Target, an iron-containing alcohol dehydrogenase from Desulfosarcina cetonica (possibly a single domain): MAFSNASLGLDHALAHSLGGKLDVAHGLIHPVLLPSVMRFNLPSCVEKMANIGEIIIGRRLSGAEATAREGIARLEAFFADFNISTRLRDIVSDCDVLPKICEMALHDTCLVTNPREADVDAMLDICKACW

Starting nanobody, numbered sequentially along the chain: QVQLQESGGGLEQPGGSLRLSCATSGVGFSPNDMGWYRQAPGKQRELVATFSSDGRTNYADFVEGRFTISRDNAKNTVYLQMNGLRPEDTAVYYCHAAFLLRIFGMRFDYWGQGTQVTVSS

Computed backbone of the complex, before any changes:
């Protein structure tokens, strides 16, 4: 069973909107979004993100933020080692659709559980960060 | 990049034995599950045996006790000891590894390039 974590509501909201708009499987979308969404959420949920990081790297570092950031880096290394695409441009052919995708995500019920408030501009910044 | 490298195939007589091995390299993560599949010409790829990270094994019915899968976790290597070989065992044997990111519910499957096993009729 997948670990359900409210800290990832924005990831689900964006993935639902991308998958629905572009008819792309969610499994291809999550590796692209997860690291950037985790970084976005980190300031608002350091301990929760550190718990996730500890699970990924198998230990706790000297600080919660350090543990969380190492977890994100290890996740990125996992995707790179397995040649899993992490670029949004690999699944979105026309970046002009991104503002509409972000508007759809703003209204997705999964967004309610995200620990950090995200408006369309923040979502666009996340998309740009993983482009 | 993750690589799965099979070895140990070849030509054998009915009743003979072969030992296949498959090493995982190019990654800093150990596979959760490893296994062997085979594909004869004109047929679909089929499961032969699996070895999960928790030690559980599973064998296809056609194996009938003739093959034994084993795993060396320190080397990220899986082996298939094939005894009592029959002509119908002739196929390309593929190593498989599954990597899980359980916290996110993700599964990634990787395959080797295959090693030919031929059993004379």
């Amino acid at each position: 069973m997948a670990f359900s974590n409210a800290s990832l509501g924005l990831d689900h909201a964006l993935a639902h909107s991308l998958g629905g708009k572009l008819d792309v499987a969610h499994g291809l979308i999550h590796p692209v979004l997860l690291p950037s969404v985790m970084r976005f959420n980190l300031p608002s949920c350091v301990e929760k993100m550190a718990n996730i990081g500890e699970i990924i790297i198998g230990r706790r570092l000297s600080g919660a933020e350090a543990t969380a950031r190492e977890g994100i880096a290890r996740l990125e290394a996992f995707f790179a080692d397995f040649n899993i695409s992490t670029r949004l441009r690999d699944i979105v052919s026309d970046c002009d659709v991104l503002p509409k995708i972000c508007e759809m995500a703003l209204h997705d019920t999964c967004l309610v559980t995200n620990p950090r408030e995200a408006d369309v501009d923040a979502m666009l910044d996340i998309c740009k960060a993983c482009w | 990049q993750v690589q799965l490298q099979e070895s140990g195939g070849g030509l054998e007589q009915p009743g003979g034995s072969l030992r296949l091995s498959c090493a995982t390299s190019g990654v800093g993560f150990s596979p959760n599950d490893m296994g062997w599949y085979r594909q004869a010409p004109g047929k679909q790829r089929e499961l032969v045996a699996t070895f999960s990270s928790d030690g559980r094994t599973n064998y296809a019915d056609f194996v009938e006790g003739r093959f034994t899968i084993s795993r060396d976790n320190a080397k990220n290597t899986v082996y298939l000891q094939m005894n009592g070989l029959r002509p119908e065992d002739t196929a390309v044997y593929y190593c498989h590894a599954a990597f899980l990111l359980r916290i996110f519910g993700m599964r990634f499957d990787y395959w080797g390039q295959g090693t030919q096993v031929t059993v004379s009729s």

The site is a largely hydrophobic, helical surface. The nanobody's CDR3 lies against target residues including L34, I52, L75, F78 and F79, while its CDR1 and N-terminus meet target R74, D81 and F82. All structures and binding outcomes here are computer predictions, with nothing measured. Every change is in the nanobody, and each mutant is compared with the parent, the best design so far.

## Mutant 1: L101Y + F104W + Y110H

In CDR3, L101 touches target F78 and F79, and F104 sits among target L8, L34, M38, I56 and L75. Y110 rests on target F82 and hydrogen-bonds to its backbone. The mutant is expected to be a far weaker binder, with no reliable pose. Larger rings at 101 and 104 may crowd the surface, but no single change can be blamed.

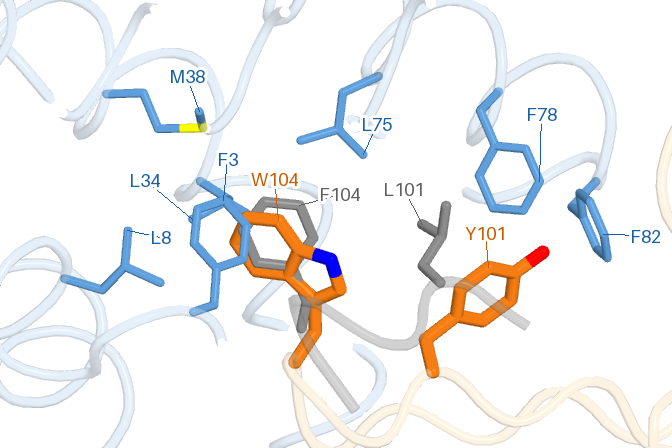
F104W and L101Y near target L34, L75 and F78, with old side chains gray, new ones orange and target residues blue. Each close-up shows one of several predicted models, with close polar atoms joined by dashes; the text counts only contacts that most of the models share.

## Mutant 2: F29S + I103T + Y110A

CDR1's F29 meets target R74, F78 and F82. I103 touches target F3, I52 and I55, with a backbone hydrogen bond to F3, and Y110 holds target F82. This mutant comes out ahead in the prediction and becomes the parent. S29 only grazes target F78, T103 keeps just I52, and A110 has no lasting contact. Nanobody F108 gains target F79 and F82, which hints at repacking, but the contacts do not really explain the improvement.

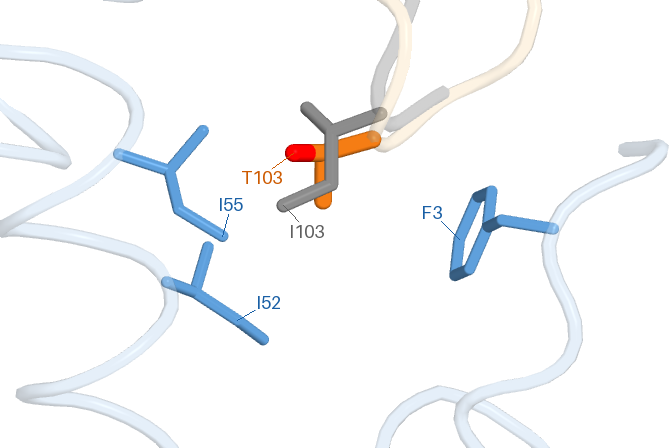
I103T beside target F3, I52 and I55.

## Mutant 3: G26A

G26 in CDR1 only brushes target D81. Adding a methyl group is predicted to weaken binding, so glycine stays. Alanine makes the same marginal contact, but nanobody V27 leaves target D81 and G28 loses its backbone hydrogen bond to it. Glycine's flexibility may help position these neighbors.

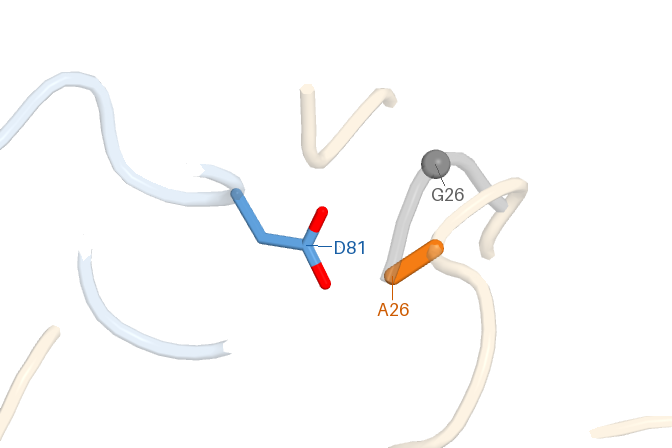
G26A beside target D81.

## Mutant 4: F99Q

CDR3's F99 lies against target F78 and F82. With glutamine, the design falls far behind in the prediction and has no dependable pose. A flexible, polar amide is probably a poor substitute for a flat ring between two phenylalanines.

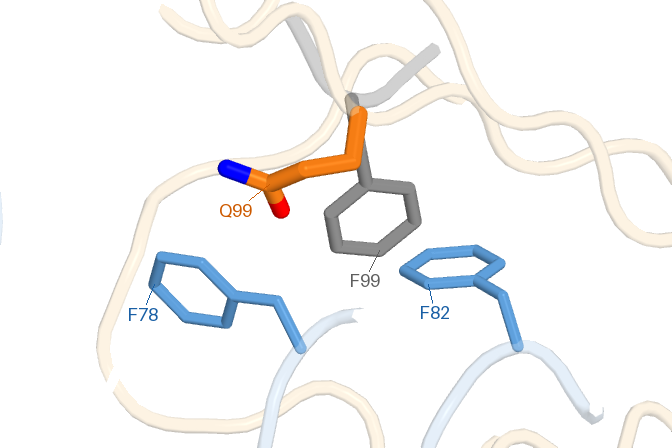
F99Q with target F78 and F82.

## Mutant 5: T103P

T103 touches only target I52. The proline mutant is expected to be a stronger binder and takes over as parent. P103 reaches both I52 and I55, while nanobody L101 gains target L75 and F79. Proline offers a compact nonpolar surface and restricts the backbone, which may hold CDR3 in a shape that fits.

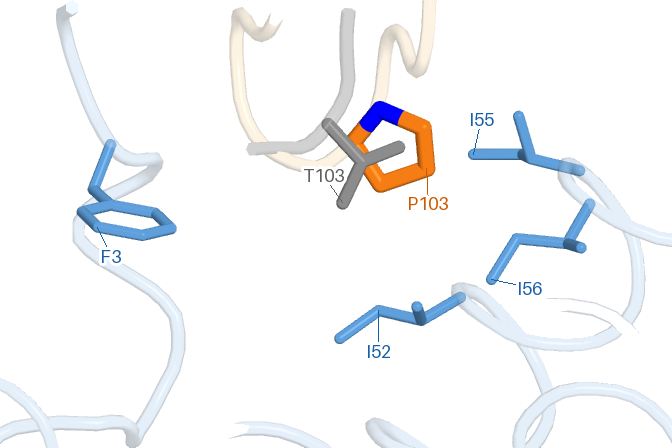
T103P with target F3, I52, I55 and I56.

## Mutant 6: P103I + F104I + M106V

P103 covers target I52 and I55, F104 is surrounded by target F3, L8, L34, M38, I52, I56 and L75, and M106 touches target M1, H30 and L34. Predicted binding drops sharply, and no credible pose emerges. All three replacements are hydrophobic, so the likely problem is shape: side chains branched close to the backbone may not reach as a ring or a methionine does.

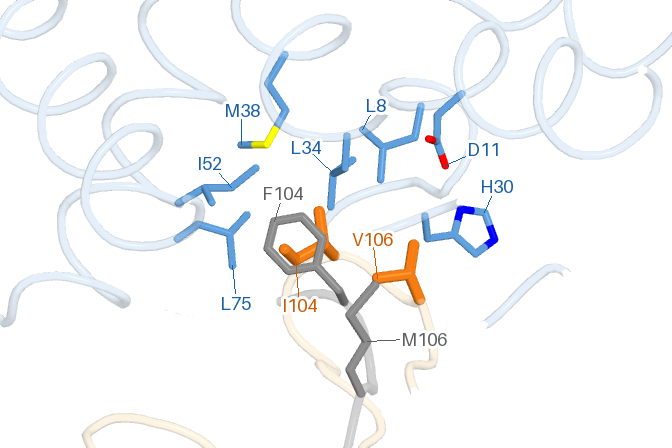
F104I and M106V near target H30, L34, M38 and L75.

## Mutant 7: G26S + P103E + F104L

G26 skims target D81, P103 rests on target I52 and I55, and F104 occupies the hydrophobic pocket. Together the changes are predicted to weaken binding greatly, leaving the pose uncertain. Glutamate brings a charge to a nonpolar patch, leucine may underfill the pocket, and serine removes glycine's freedom. Any of these could contribute.

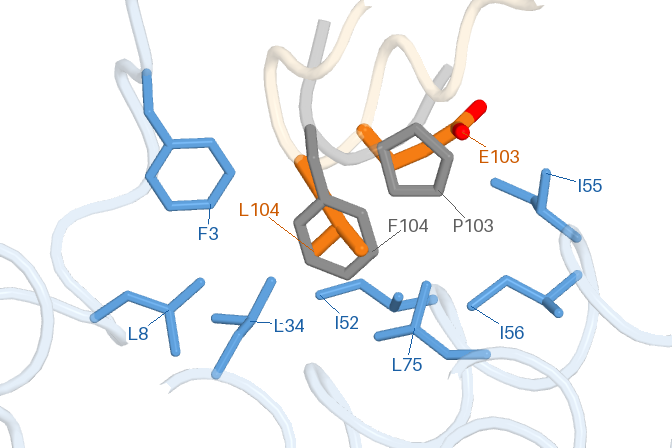
F104L and P103E near target L34, I52, I55 and L75.

## Mutant 8: F108Y

F108 in CDR3 contacts target F78, F79, F82 and I84. Tyrosine is predicted to strengthen binding and is carried forward. It keeps all four partners, while nanobody P103 gains target I56 and M106 gains target P31. No hydrogen bond appears for the hydroxyl, so the benefit may come from a subtle reseating of the loop.

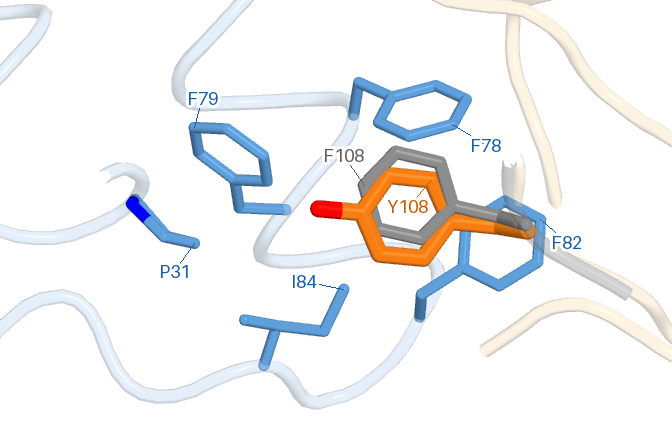
F108Y among target P31, F78, F79, F82 and I84.

## Mutant 9: G26F + S29M + P103M

G26 and S29 make only glancing contact with target D81 and F78, respectively, and P103 touches target I52, I55 and I56. The mutant comes out behind in the prediction. F26 still just skims D81, M29 reaches I56 and F78, and M103 retains only I55. CDR1 gains backbone hydrogen bonds, but nanobody L101, F104 and M106 each lose a partner, suggesting that looser CDR3 packing outweighs the gains.

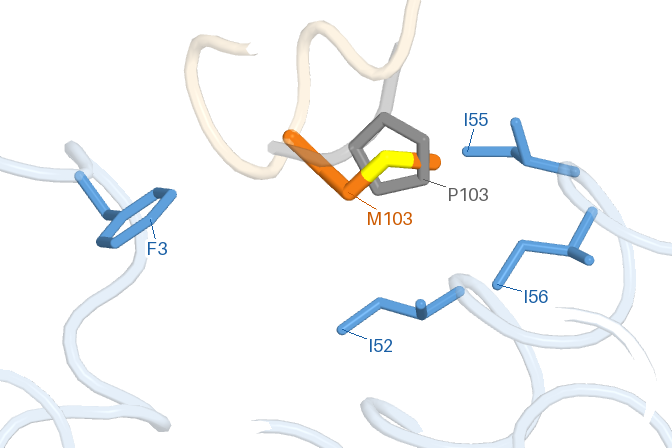
P103M with target F3, I52, I55 and I56.

## Mutant 10: P103A + F104Y + Y108F

P103 lies on the target's three isoleucines, F104 fills the adjoining pocket, and Y108 sits against target F78, F79, F82 and I84. A much weaker binder is expected, and no pose can be trusted. Undoing mutant 8 probably costs something, as may losing proline's rigidity or burying a hydroxyl at 104.

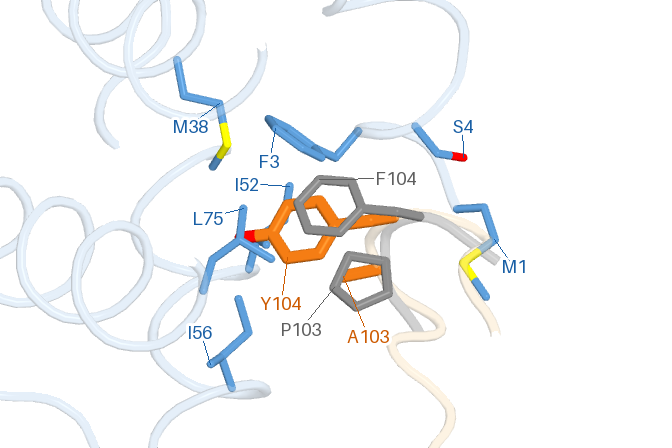
F104Y and P103A near target M38, I52, I56 and L75.

## Mutant 11: F99W

The ring of F99 contacts target F78 and F82. Tryptophan comes out about level in the prediction, and the parent keeps phenylalanine. W99 touches the same pair. Set beside F99Q, this suggests that the position needs an aromatic face and has room for a larger one.

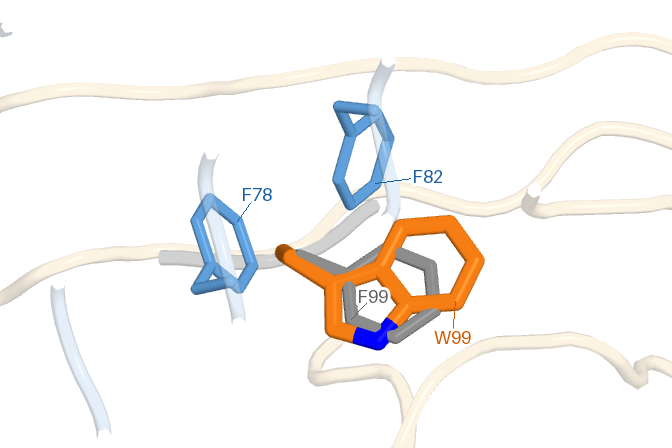
F99W with target F78 and F82.

## Mutant 12: V27K + S29Y + F99V

V27 leans on target D81, S29 grazes target F78, and F99 spans F78 and F82. This combination lands far behind in the prediction, without a reliable pose. Lysine could in principle pair with D81, but it does not rescue the design. Losing the ring at 99 is a plausible cause, although the CDR1 changes may share responsibility.

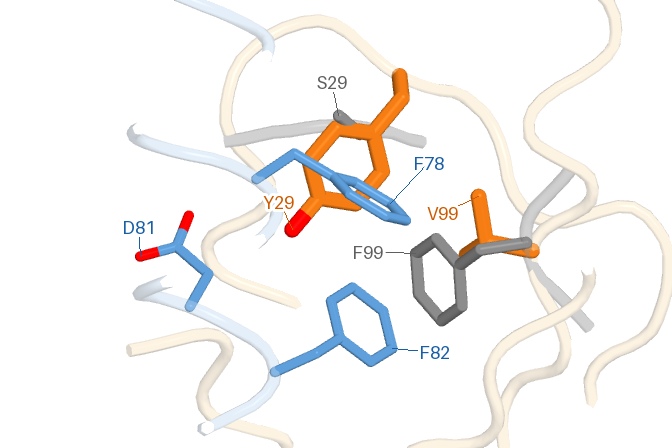
F99V and S29Y with target F78, D81 and F82.

## Mutant 13: S29F + P103L + Y108F

S29 hardly meets target F78, P103 touches target I52, I55 and I56, and Y108 lies in the aromatic cluster. The changes are predicted to weaken binding. F29 reaches target I56, R74 and F78, and F108 keeps tyrosine's partners. However, L103 lacks I56, nanobody L101 loses target L75, and F104 loses target F3 and I52. As in mutant 9, added CDR1 contact seems unable to offset a disturbed CDR3.

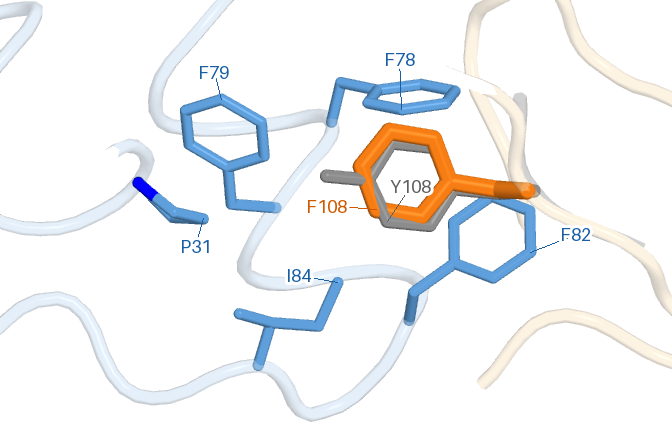
Y108F among target P31, F78, F79, F82 and I84.

## Mutant 14: L100T

L100 in CDR3 has no persistent contact with the target. The threonine mutant is expected to be a weaker binder. T100 also stays clear of the target, yet nanobody F104 loses target L8 and M38. Leucine may support the loop from outside the interface, helping to seat F104.

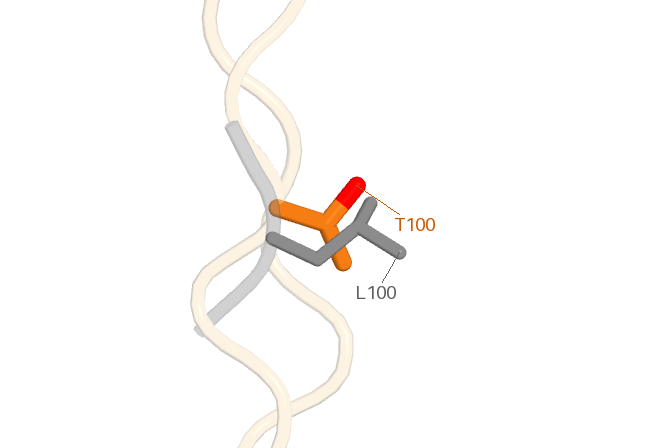
L100T, with no target residue close enough to show.

## Mutant 15: G28V + S29L + F99W

G28 forms a backbone hydrogen bond to target D81, S29 brushes target F78, and F99 meets F78 and F82. The mutant comes out ahead in the prediction and is the new parent. V28 keeps the hydrogen bond and adds target A77 and F78, while L29 covers target I56, R74 and F78. Nanobody V27 also gains F78, though P103 loses I56. W99 keeps its partners and was neutral alone, so the added nonpolar packing of CDR1 is the likely source, with neither change there isolated.

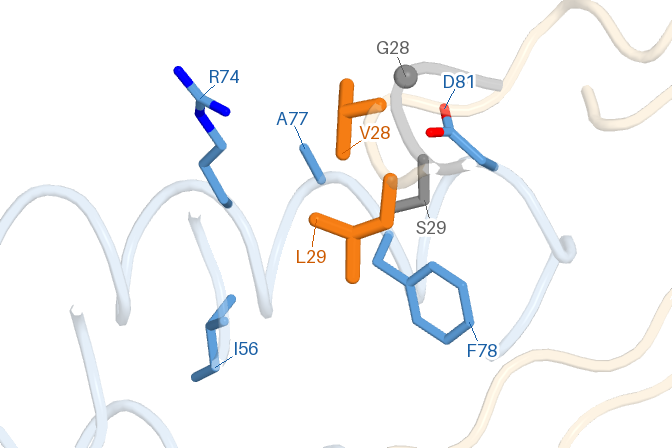
G28V and S29L with target I56, R74, A77, F78 and D81.

## Mutant 16: W99L + M106Y + Y108V

W99 touches target F78 and F82, M106 touches target P31, L34 and F79, and Y108 touches target F78, F79, F82 and I84. Binding is predicted to be far weaker. L99 keeps its partners, and Y106 forms hydrogen bonds to target D11 and H12, but V108 reaches only P31 and I84. Nanobody V2 and V28 lose their backbone hydrogen bonds to target D81, while Q3 gains one. The new polar contacts apparently cannot compensate for removing two aromatic side chains.

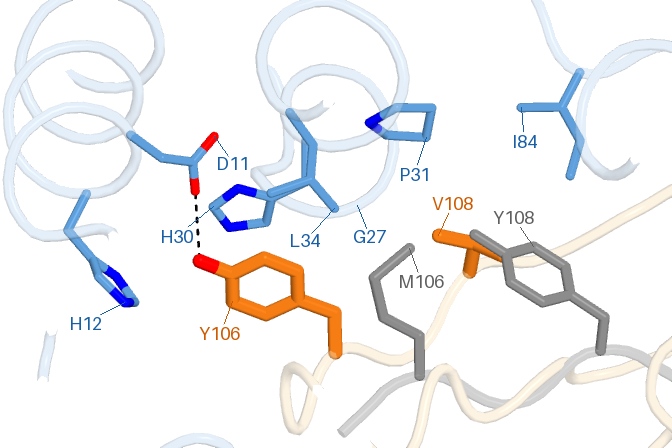
M106Y and Y108V near target D11, H12, H30, P31 and I84.

## The resulting design

Mutant 15 is the best overall and is predicted to bind far more strongly than the start, with a confidently modelled interface. Its net changes are G28V + F29L + F99W + I103P + F108Y + Y110A.

Final sequence: QVQLQESGGGLEQPGGSLRLSCATSGVVLSPNDMGWYRQAPGKQRELVATFSSDGRTNYADFVEGRFTISRDNAKNTVYLQMNGLRPEDTAVYYCHAAWLLRPFGMRYDAWGQGTQVTVSS

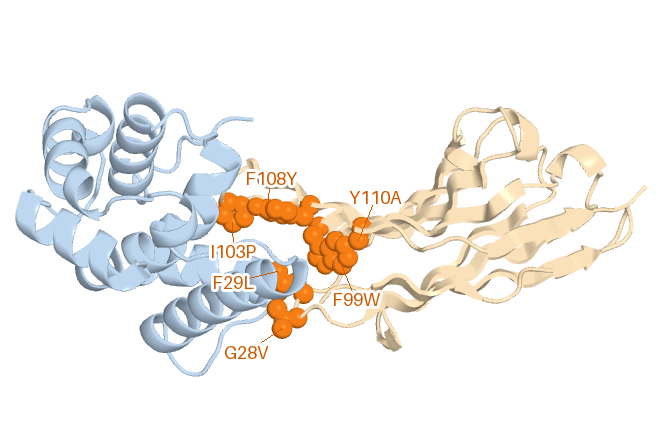
The final complex, with the target pale blue, the nanobody pale orange and side chains that differ from the start as orange spheres.

## What the target wants

The predictions favor a closely fitted, hydrophobic CDR3. The target's F78, F79 and F82 are best met by phenylalanine or tryptophan at nanobody position 99 and tyrosine at 108, with L101 and M106 alongside. Proline is favored at 103, against target I52 and I55, and phenylalanine at 104, in the pocket around target L34, M38 and L75. Every mutant that replaces F104 loses its pose, although each also carries other changes.

In CDR1, the predictions favor glycine at 26 and the valine and leucine pair at 28 and 29, with the backbones of V2 and V28 hydrogen-bonded to target D81. They argue against removing the rings at 99 and 108, replacing P103 or F104, and gaining peripheral contacts at the expense of CDR3 packing. Leucine is also preferred to threonine at 100, even though neither steadily touches the target.